# Editing an antibody Fv against a Thiothrix TubC docking domain protein

Target, the TubC N-terminal docking domain-containing protein from Thiothrix: MTLSDCLQSMQGFGVTLQRNGDGLAIQSNAFKPTDQQKAILKAHKPLLLAILPDRAGQPIGALLDALEVYQERAAILAESNLDPLTIERIALDQAQRVLLPNGKAQPC

Starting Fv, with VH and VL each numbered sequentially: VH: EVQLQQSGPELVKPGASVKMSCKASGYNFTIDFMHWNKQSHGKSLEWIGYILPEYGFAGYNHKFKGKATLTVDKSSSTAYMDVRTLTSEDSAVYYCGRYNILKPSYWGQGTTLTVSS VL: DVLMTQTPLSLPVSLGDQASISCRSSQTLKTIRGNNRLEWYLQKPGQSPKLLIYKATNRDSGVPDRFSGSGSGTDFTLKISRVEAEDLGVYYCFQSKGLRATFGGGTKLEIK

Modelled complex:
């Protein structure tokens, strides 16, 4: 099960994900993630924390949009001469801007 | 409202270079790819390349590598295409377009380039 | 690169006919959200291409409901239920999923 499959399986239940510093919180009224869903989220926690704005819960659909931008940028830039760390930084920056509707980068 | 305003028509001699512009408004210029396309008279659209304005990074169709150069000026929200060593085969209408994997595309009105002796 | 194959290349019609244009991609255009990154454009003579359909099935604002898009994955269709004079021109499919954007070769919709 990929991160994308996991997030898709959580859609439609009013779930949001929120970064709280180095923590990842799942917020919902009635949804309880399975052990498999928790394991997938834990395995991808560094990527999720890198994309999510701090203390601003995001619906699953918005996260799927941000992840799609991340994957697209990484795939396009992989055909360049840029080093892998630069590619990752650009892909993360572009994904973060999906969750900041005015397109501003997060302050460093 | 998204708008892409392209520079006016150009009449140039073979061997010269031309630089055309595409001024963007109504969206955040820095986050979306800007694409450029060529349409020769009576022909289909041909993709030239893209630029990612925040970083100035450009990728090109191999056919146009060395022929076209894409740049941006972020402060004026303007994309540029420089076409060098012009021949009659470069005569075409050139379009800039904003593409986004999440949103509909928008296109400029086109810049007509005529290369004539 | 994603190859876009568009058929037919020329589609002669009478006004009031139904028209159907096919577009096939070499790779799936379906995103992780299940949307298809396939757009349809109409280019009238002397004009820039105008968006008709995005995400394979959604009409752009102001596009008449005689235009409909269908299909998923690699096979897509644009239908015009009753062709009007203003519909004549060249139709392009266009993919924007994840890689370099590409156009189909175009379909000229013209009067018999």
């Amino acid at each position: 099960m990929t991160l994308s499959d996991c997030l898709q399986s959580m859609q439609g239940f009013g779930v949001t994900l929120q970064r709280n510093g180095d923590g990842l919180a799942i917020q919902s009224n009635a949804f309880k993630p399975t052990d498999q869903q928790k394991a997938i989220l834990k395995a991808h926690k560094p990527l999720l924390l890198a994309i999510l704005p701090d203390r601003a819960g995001q619906p699953i659909g918005a996260l799927l949009d941000a992840l799609e931008v991340y994957q697209e940028r990484a795939a396009i830039l992989a055909e360049s001469n840029l080093d892998p760390l630069t590619i990752e930084r650009i892909a993360l920056d572009q994904a973060q801007r999906v969750l900041l509707p005015n397109g501003k980068a997060q302050p460093c | 409202e998204v708008q892409l305003q392209q520079s006016g028509p150009e009449l140039v001699k073979p061997g010269a270079s031309v630089k055309m512009s595409c001024k963007a408004s109504g969206y955040n210029f820095t986050i979306d790819f800007m694409h450029w396309n060529k349409q020769s008279h009576g022909k289909s659209l041909e993709w030239i390349g893209y630029i990612l304005p925040e970083y100035g990074f450009a990728g090109y169709n191999h056919k146009f590598k060395g022929k076209a150069t894409l740049t941006v000026d972020k402060s004026s929200s303007t994309a540029y295409m420089d076409v060098r060593t012009l021949t009659s085969e470069d005569s075409a209408v050139y379009y800039c377009g904003r593409y986004n994997i999440l949103k509909p595309s928008y296109w400029g009105q086109g810049t007509t380039l005529t290369v004539s002796s | 690169d994603v190859l876009m194959t568009q058929t037919p290349l020329s589609l002669p019609v009478s006004l009031g006919d139904q028209a159907s244009i096919s577009c096939r991609s070499s790779q799936t255009l379906k995103t992780i959200r299940g949307n298809n990154r396939l757009e349809w454009y109409l280019q009238k003579p002397g004009q820039s291409p105008k968006l008709l359909i995005y995400k394979a099935t959604n009409r752009d604002s102001g596009v008449p409901d005689r235009f409909s898009g269908s299909g998923s994955g690699t096979d897509f269709t644009l239908k015009i239920s009753r062709v009007e004079a203003e519909d004549l021109g060249v139709y392009y499919c266009f993919q924007s999923k994840g890689l370099r954007a590409t156009f189909g070769g175009g379909t000229k919709l013209e009067i018999k």

Every structure and binding effect described here was predicted by computation rather than measured.

## VH I31V

The VH I31V variant was predicted to associate with the target about as readily as the starting design, which served as the reference, or best design so far. In CDR-H1, isoleucine had packed against target R97 and G103 while its backbone hydrogen-bonded to target R73. Valine, one carbon smaller, gave up only G103, and VL L99 gained contact with target I76. The edit was not kept.

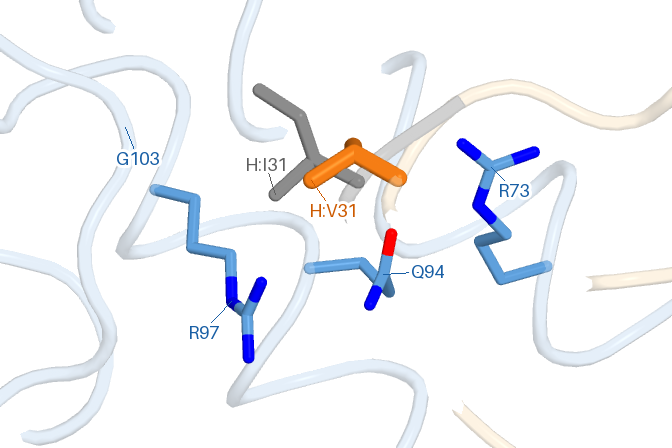
VH I31V beside target R73, Q94, R97 and G103, with the old side chain gray, the new one orange and target residues blue. In every panel, a dashed line is a polar contact in that particular model; some don't hold up in repeat predictions, and the text doesn't count them.

## VH I31F/VL R33K

With VH I31F/VL R33K, predicted binding went up. VH F31 kept the contacts with target R73 and R97, left G103, and reached V69, Q94 and V98, a partly nonpolar patch suited to a ring. In CDR-L1, VL K33 preserved arginine's salt bridge and packing with target D65 but let go of G61 and L64. Elsewhere, VL L99 met target I76 and VH F57 lost target L77.

Because the edits arrived together, neither could take the credit alone. Both entered the new reference.

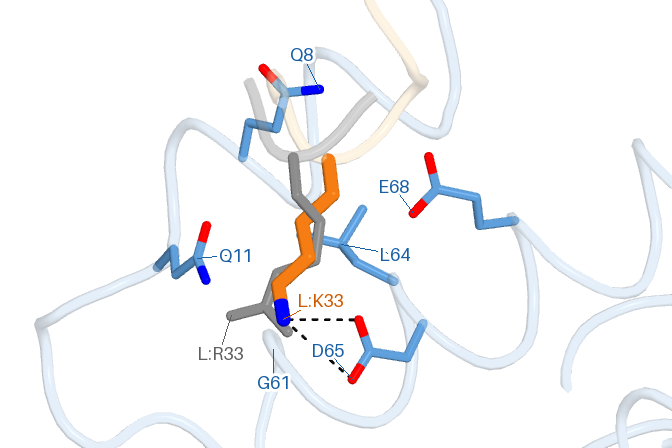
VL R33K with target Q8, Q11, G61, L64, D65 and E68.

## VH Y50F/L52K

The modelled affinity of VH Y50F/L52K decreased, and both CDR-H2 edits were dropped. VH F50 rested against target I76 as tyrosine had. VH L52 had only grazed target R73 and Q94, whereas lysine hydrogen-bonded to Q94. Meanwhile, VH Y55 lost its hydrogen bond to target D93.

A positive charge near target R73 may have cost more than the new bond returned, although the missing tyrosine hydroxyl could also have mattered.

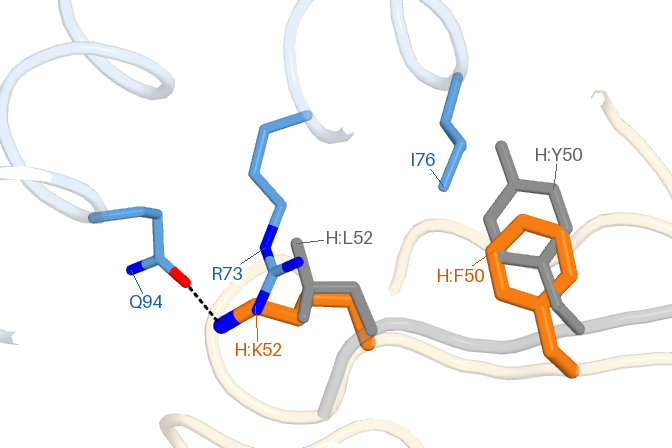
VH Y50F/L52K with target R73, I76 and Q94.

## VL I32F

Under VL I32F, computed binding was far better, and the variant became the reference. This CDR-L1 isoleucine had lain against target S4, L67 and E68. Phenylalanine retained that packing and extended it to L3 and Q71, while its backbone hydrogen-bonded to S4 and E68 in place of Q8.

Next door, VL K33 gained backbone hydrogen bonds with target Q8 and E68, though it stopped packing against D65. VH L52 also settled against target R73. The larger ring probably filled the space between the target's helices more fully and seated the loop better for hydrogen bonding.

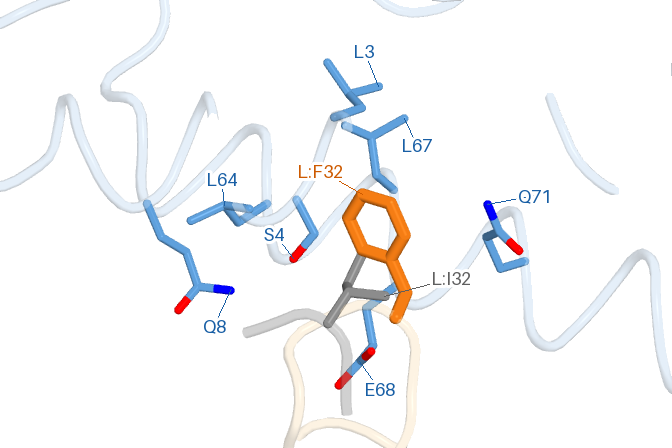
VL I32F among target L3, S4, Q8, L64, L67, E68 and Q71.

## VH Y55L

VH Y55L was about indistinguishable from the reference in predicted binding. The CDR-H2 tyrosine had packed against target I90 and Q94 and hydrogen-bonded to D93, whereas leucine merely brushed L77 and I90. VH F57 gained target I76, and VH L102 lost target V98. The tyrosine's contacts apparently contributed less than their appearance suggested. The reference stood.

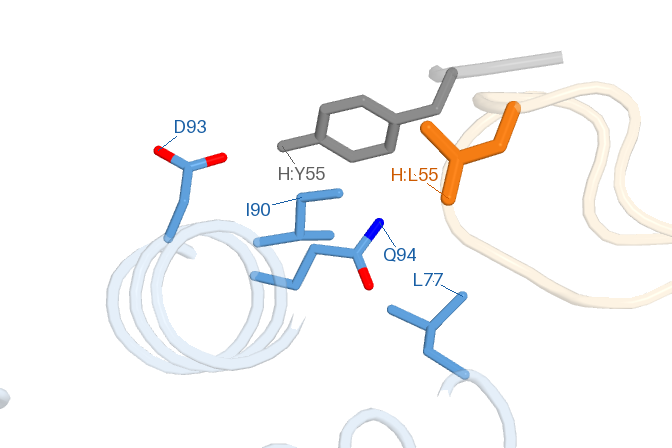
VH Y55L with target L77, I90, D93 and Q94.

## VL F32Y

Relative to the reference, VL F32Y made the Fv a poorer predicted binder. Tyrosine still lay against target S4, L67, E68 and Q71, but lost the contact with L3 and the backbone hydrogen bond to E68. Farther off, VH L52 parted from target R73 and VH Y55 from target Q94.

The only chemical difference was a hydroxyl, which may have been too bulky or too polar for a site lined partly by leucines. Phenylalanine stayed.

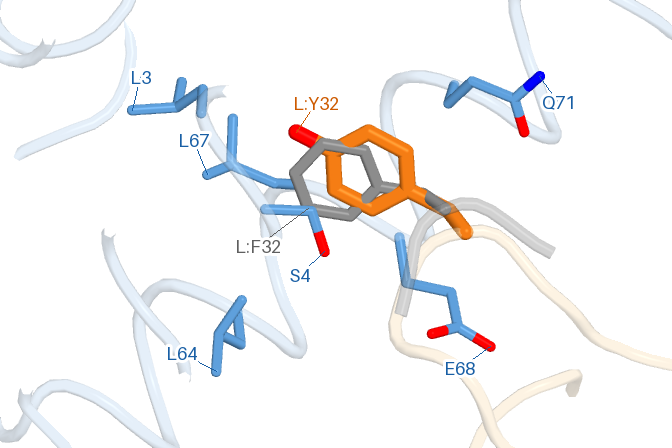
VL F32Y among target L3, S4, L64, L67, E68 and Q71.

## VH L52N

The VH L52N variant was expected to bind about as readily as the reference and was not adopted. Leucine had leaned on target R73, while asparagine only skimmed target Q94. That packing therefore seemed dispensable. Tolerance of a neutral polar residue did not, however, reveal whether lysine had caused the earlier decline.

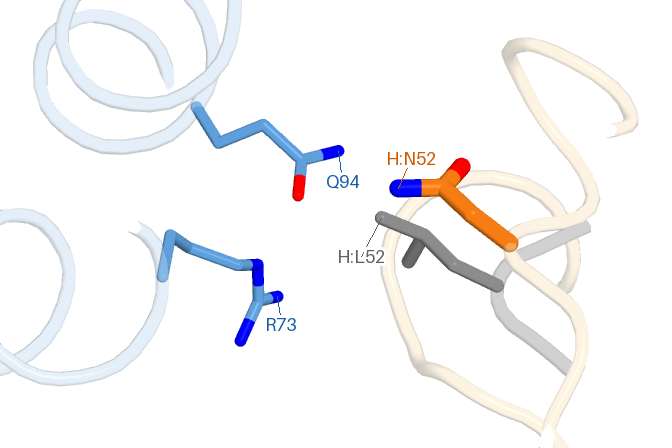
VH L52N near target R73 and Q94.

## VL L99P

With VL L99P in CDR-L3, predicted binding rose, and proline joined the reference. Leucine had touched target I76 and E79, while proline touched only E79, so the contacts did not explain the gain. Proline restricts backbone motion and might have steadied the loop in a useful shape.

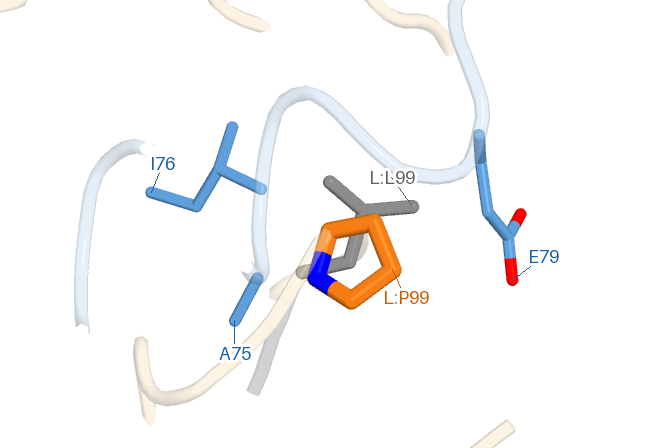
VL L99P with target A75, I76 and E79.

## VH F31L/L102K

The computed affinity of VH F31L/L102K decreased, and neither edit was kept. VH L31 held on to target R73 and R97 but lost V69 and Q94. In CDR-H3, VH L102 had packed against target D65, E68, V69 and V98; lysine contacted only D65, forming a salt bridge. VH I101 also traded target E72 for D65.

Both edited positions thus withdrew from target V69. A salt bridge, whose partners must shed water to form it, may have been poor compensation for nonpolar packing, but this variant could not separate the edits.

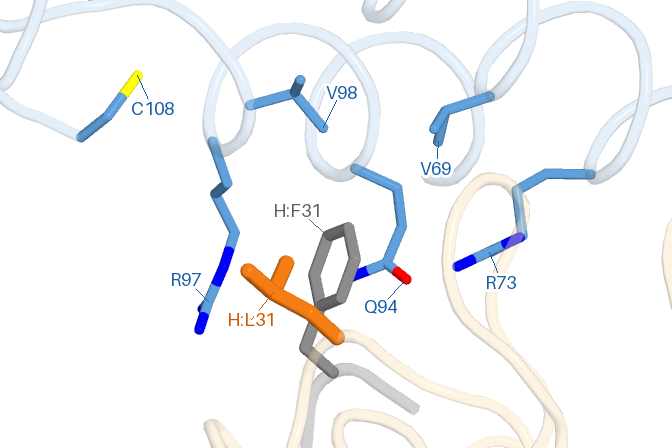
VH F31L with target V69, R73, Q94, R97, V98 and C108.

## VH F57Y/VL N35Q

VH F57Y/VL N35Q was predicted to be about as tight as the reference. In CDR-H2, VH Y57 kept phenylalanine's contact with target L77 and added S80. In CDR-L1, VL N35 had hydrogen-bonded to target E68, which the longer glutamine scarcely touched. VL F32 also lost a backbone hydrogen bond with target Q71. These changes may have been minor or may have cancelled, and neither edit was carried forward.

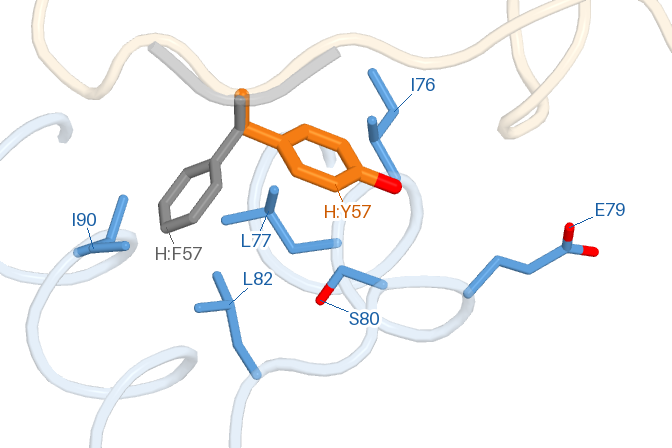
VH F57Y with target I76, L77, E79, S80, L82 and I90.

## VL R100H

VL R100H left the Fv a roughly equivalent binder in the model. The CDR-L3 arginine had formed a salt bridge with target E79, whereas histidine, shorter and mostly uncharged, hardly reached it. The bridge seemed to offer little net benefit, as is common when water can satisfy both charges. The reference kept arginine.

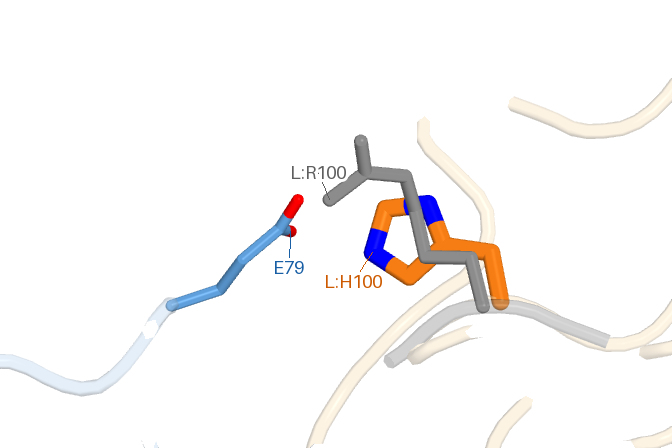
VL R100H beside target E79.

## VH F57Y

On its own, VH F57Y was predicted to associate with the target about as readily as the reference. The ring again stayed on target L77 and picked up S80. A hydroxyl was tolerated here, unlike at VL position 32, perhaps because it had more room or a polar neighbor. The edit was not retained.

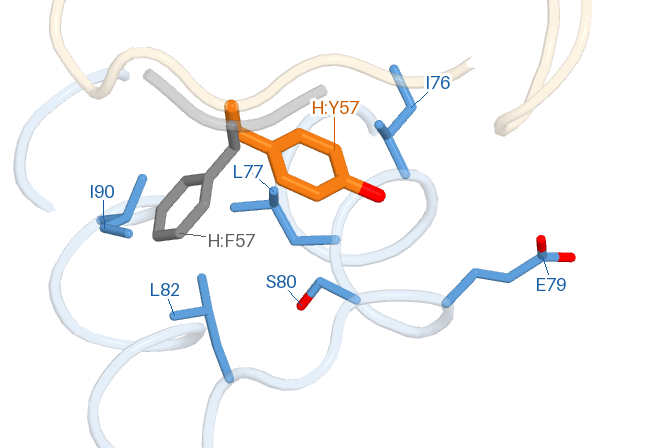
VH F57Y alongside target I76, L77, E79, S80, L82 and I90.

## VH F31N

With VH F31N, predicted binding was essentially flat, and the reference was unchanged. Asparagine lost the ring's packing with target V69 and Q94, kept the R97 packing and the backbone bond to R73, and added a hydrogen bond to R97. VH T30 also hydrogen-bonded to target R97, while VH E54 packed against that arginine but came close to the like charge of target D93. New polar contacts may have made up for the missing ring.

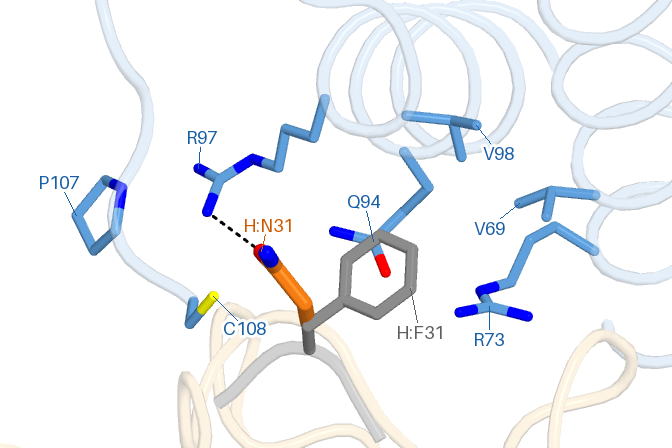
VH F31N with target V69, R73, Q94, R97, V98, P107 and C108.

## VL N35H

The modelled affinity of VL N35H was maintained. Histidine made only glancing contact with target E68, giving up asparagine's hydrogen bond as glutamine had. That bond appeared optional, possibly because neighboring CDR-L1 residues also engaged target E68. Asparagine remained in the reference.

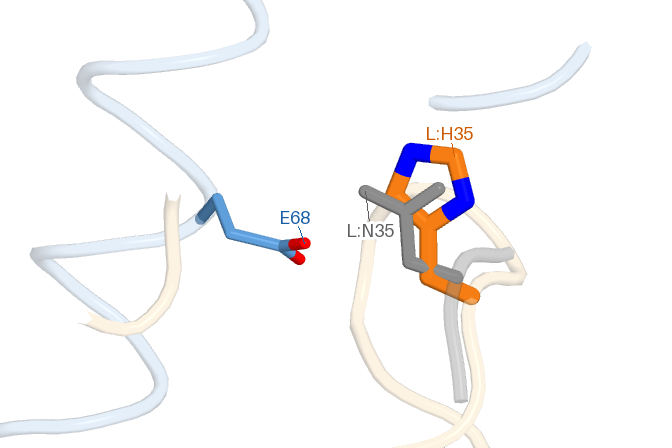
VL N35H beside target E68.

## VH F33D

Under VH F33D, computed binding was largely unaffected. The CDR-H1 phenylalanine had rested on target R73 and I76, and aspartate replaced that packing with a salt bridge to R73. VH F31 lost its packing with target V69 and Q94 and its backbone bond to R73. However, VH I101 gained target V69 and R73, and VL T31 gained target E72. The interface seemed to exchange one set of contacts for another of similar worth, and the edit was not kept.

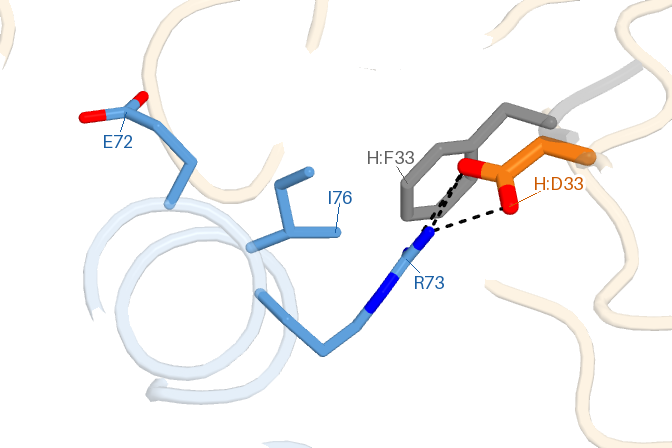
VH F33D with target E72, R73 and I76.

## VH F31S

VH F31S was about level with the reference in predicted binding and did not replace it. Serine preserved the backbone hydrogen bond to target R73 but none of the ring's packing with V69, Q94 and R97. Other residues may have compensated, since VH T30 hydrogen-bonded to target R97 and VH I101 covered target V69.

Together with VH F31N, this suggested that the ring was not essential. It also made VH L102K the likelier cause of the VH F31L/L102K decline, although that lysine was never tried alone.

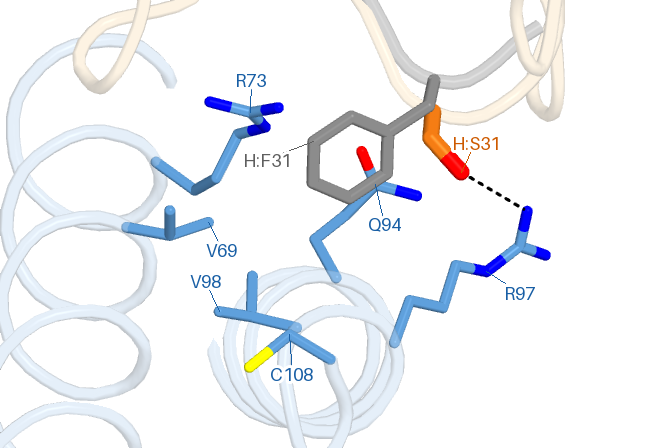
VH F31S with target V69, R73, Q94, R97, V98 and C108.

## The final design

The best design overall carried VH I31F and VL I32F/R33K/L99P, and was predicted to bind far better than the start, with a confidently modelled interface.

Final sequence: VH: EVQLQQSGPELVKPGASVKMSCKASGYNFTFDFMHWNKQSHGKSLEWIGYILPEYGFAGYNHKFKGKATLTVDKSSSTAYMDVRTLTSEDSAVYYCGRYNILKPSYWGQGTTLTVSS VL: DVLMTQTPLSLPVSLGDQASISCRSSQTLKTFKGNNRLEWYLQKPGQSPKLLIYKATNRDSGVPDRFSGSGSGTDFTLKISRVEAEDLGVYYCFQSKGPRATFGGGTKLEIK

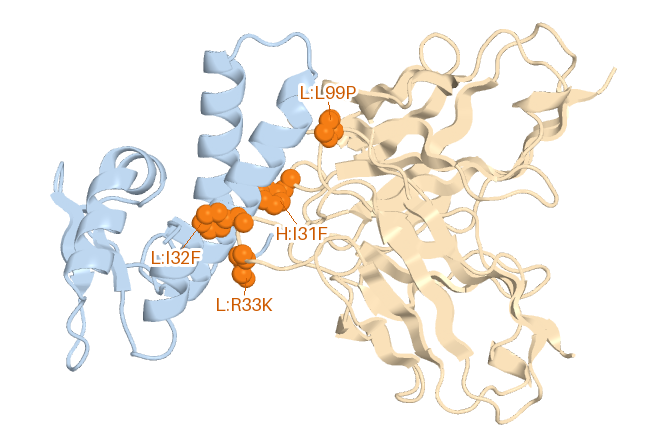
The whole final complex, with the target pale blue, the binder pale orange and side chains that differ from the start as orange spheres.

## What this target wants from a binder

Most clearly, the predictions favored phenylalanine at VL position 32, set against target L3, S4, L67, E68 and Q71. Isoleucine was much poorer there, and even tyrosine lost ground. Beside it, VL K33 supplied a positive charge for target D65, though its advantage over arginine was never isolated. Proline was favored over leucine at VL position 99, possibly for its effect on loop shape.

On VH, the favored design placed nonpolar L102 over target V69 and V98, with F31 also reaching V69. VH position 31 nonetheless accepted small polar residues, and every substitution there kept the backbone hydrogen bond to target R73. VH Y50 lay against target I76, and VH E54, which was never edited, paired with target R97. VH positions 33, 52, 55 and 57 and VL positions 35 and 100 each tolerated a substitution, sometimes despite losing a hydrogen bond or salt bridge.

The predictions argued against a hydroxyl on the VL F32 ring and against the paired edits that put lysine at VH position 52 or 102. Each lysine made a new polar contact, yet both variants had weaker predicted binding, so such a contact was best judged alongside whatever was lost with it.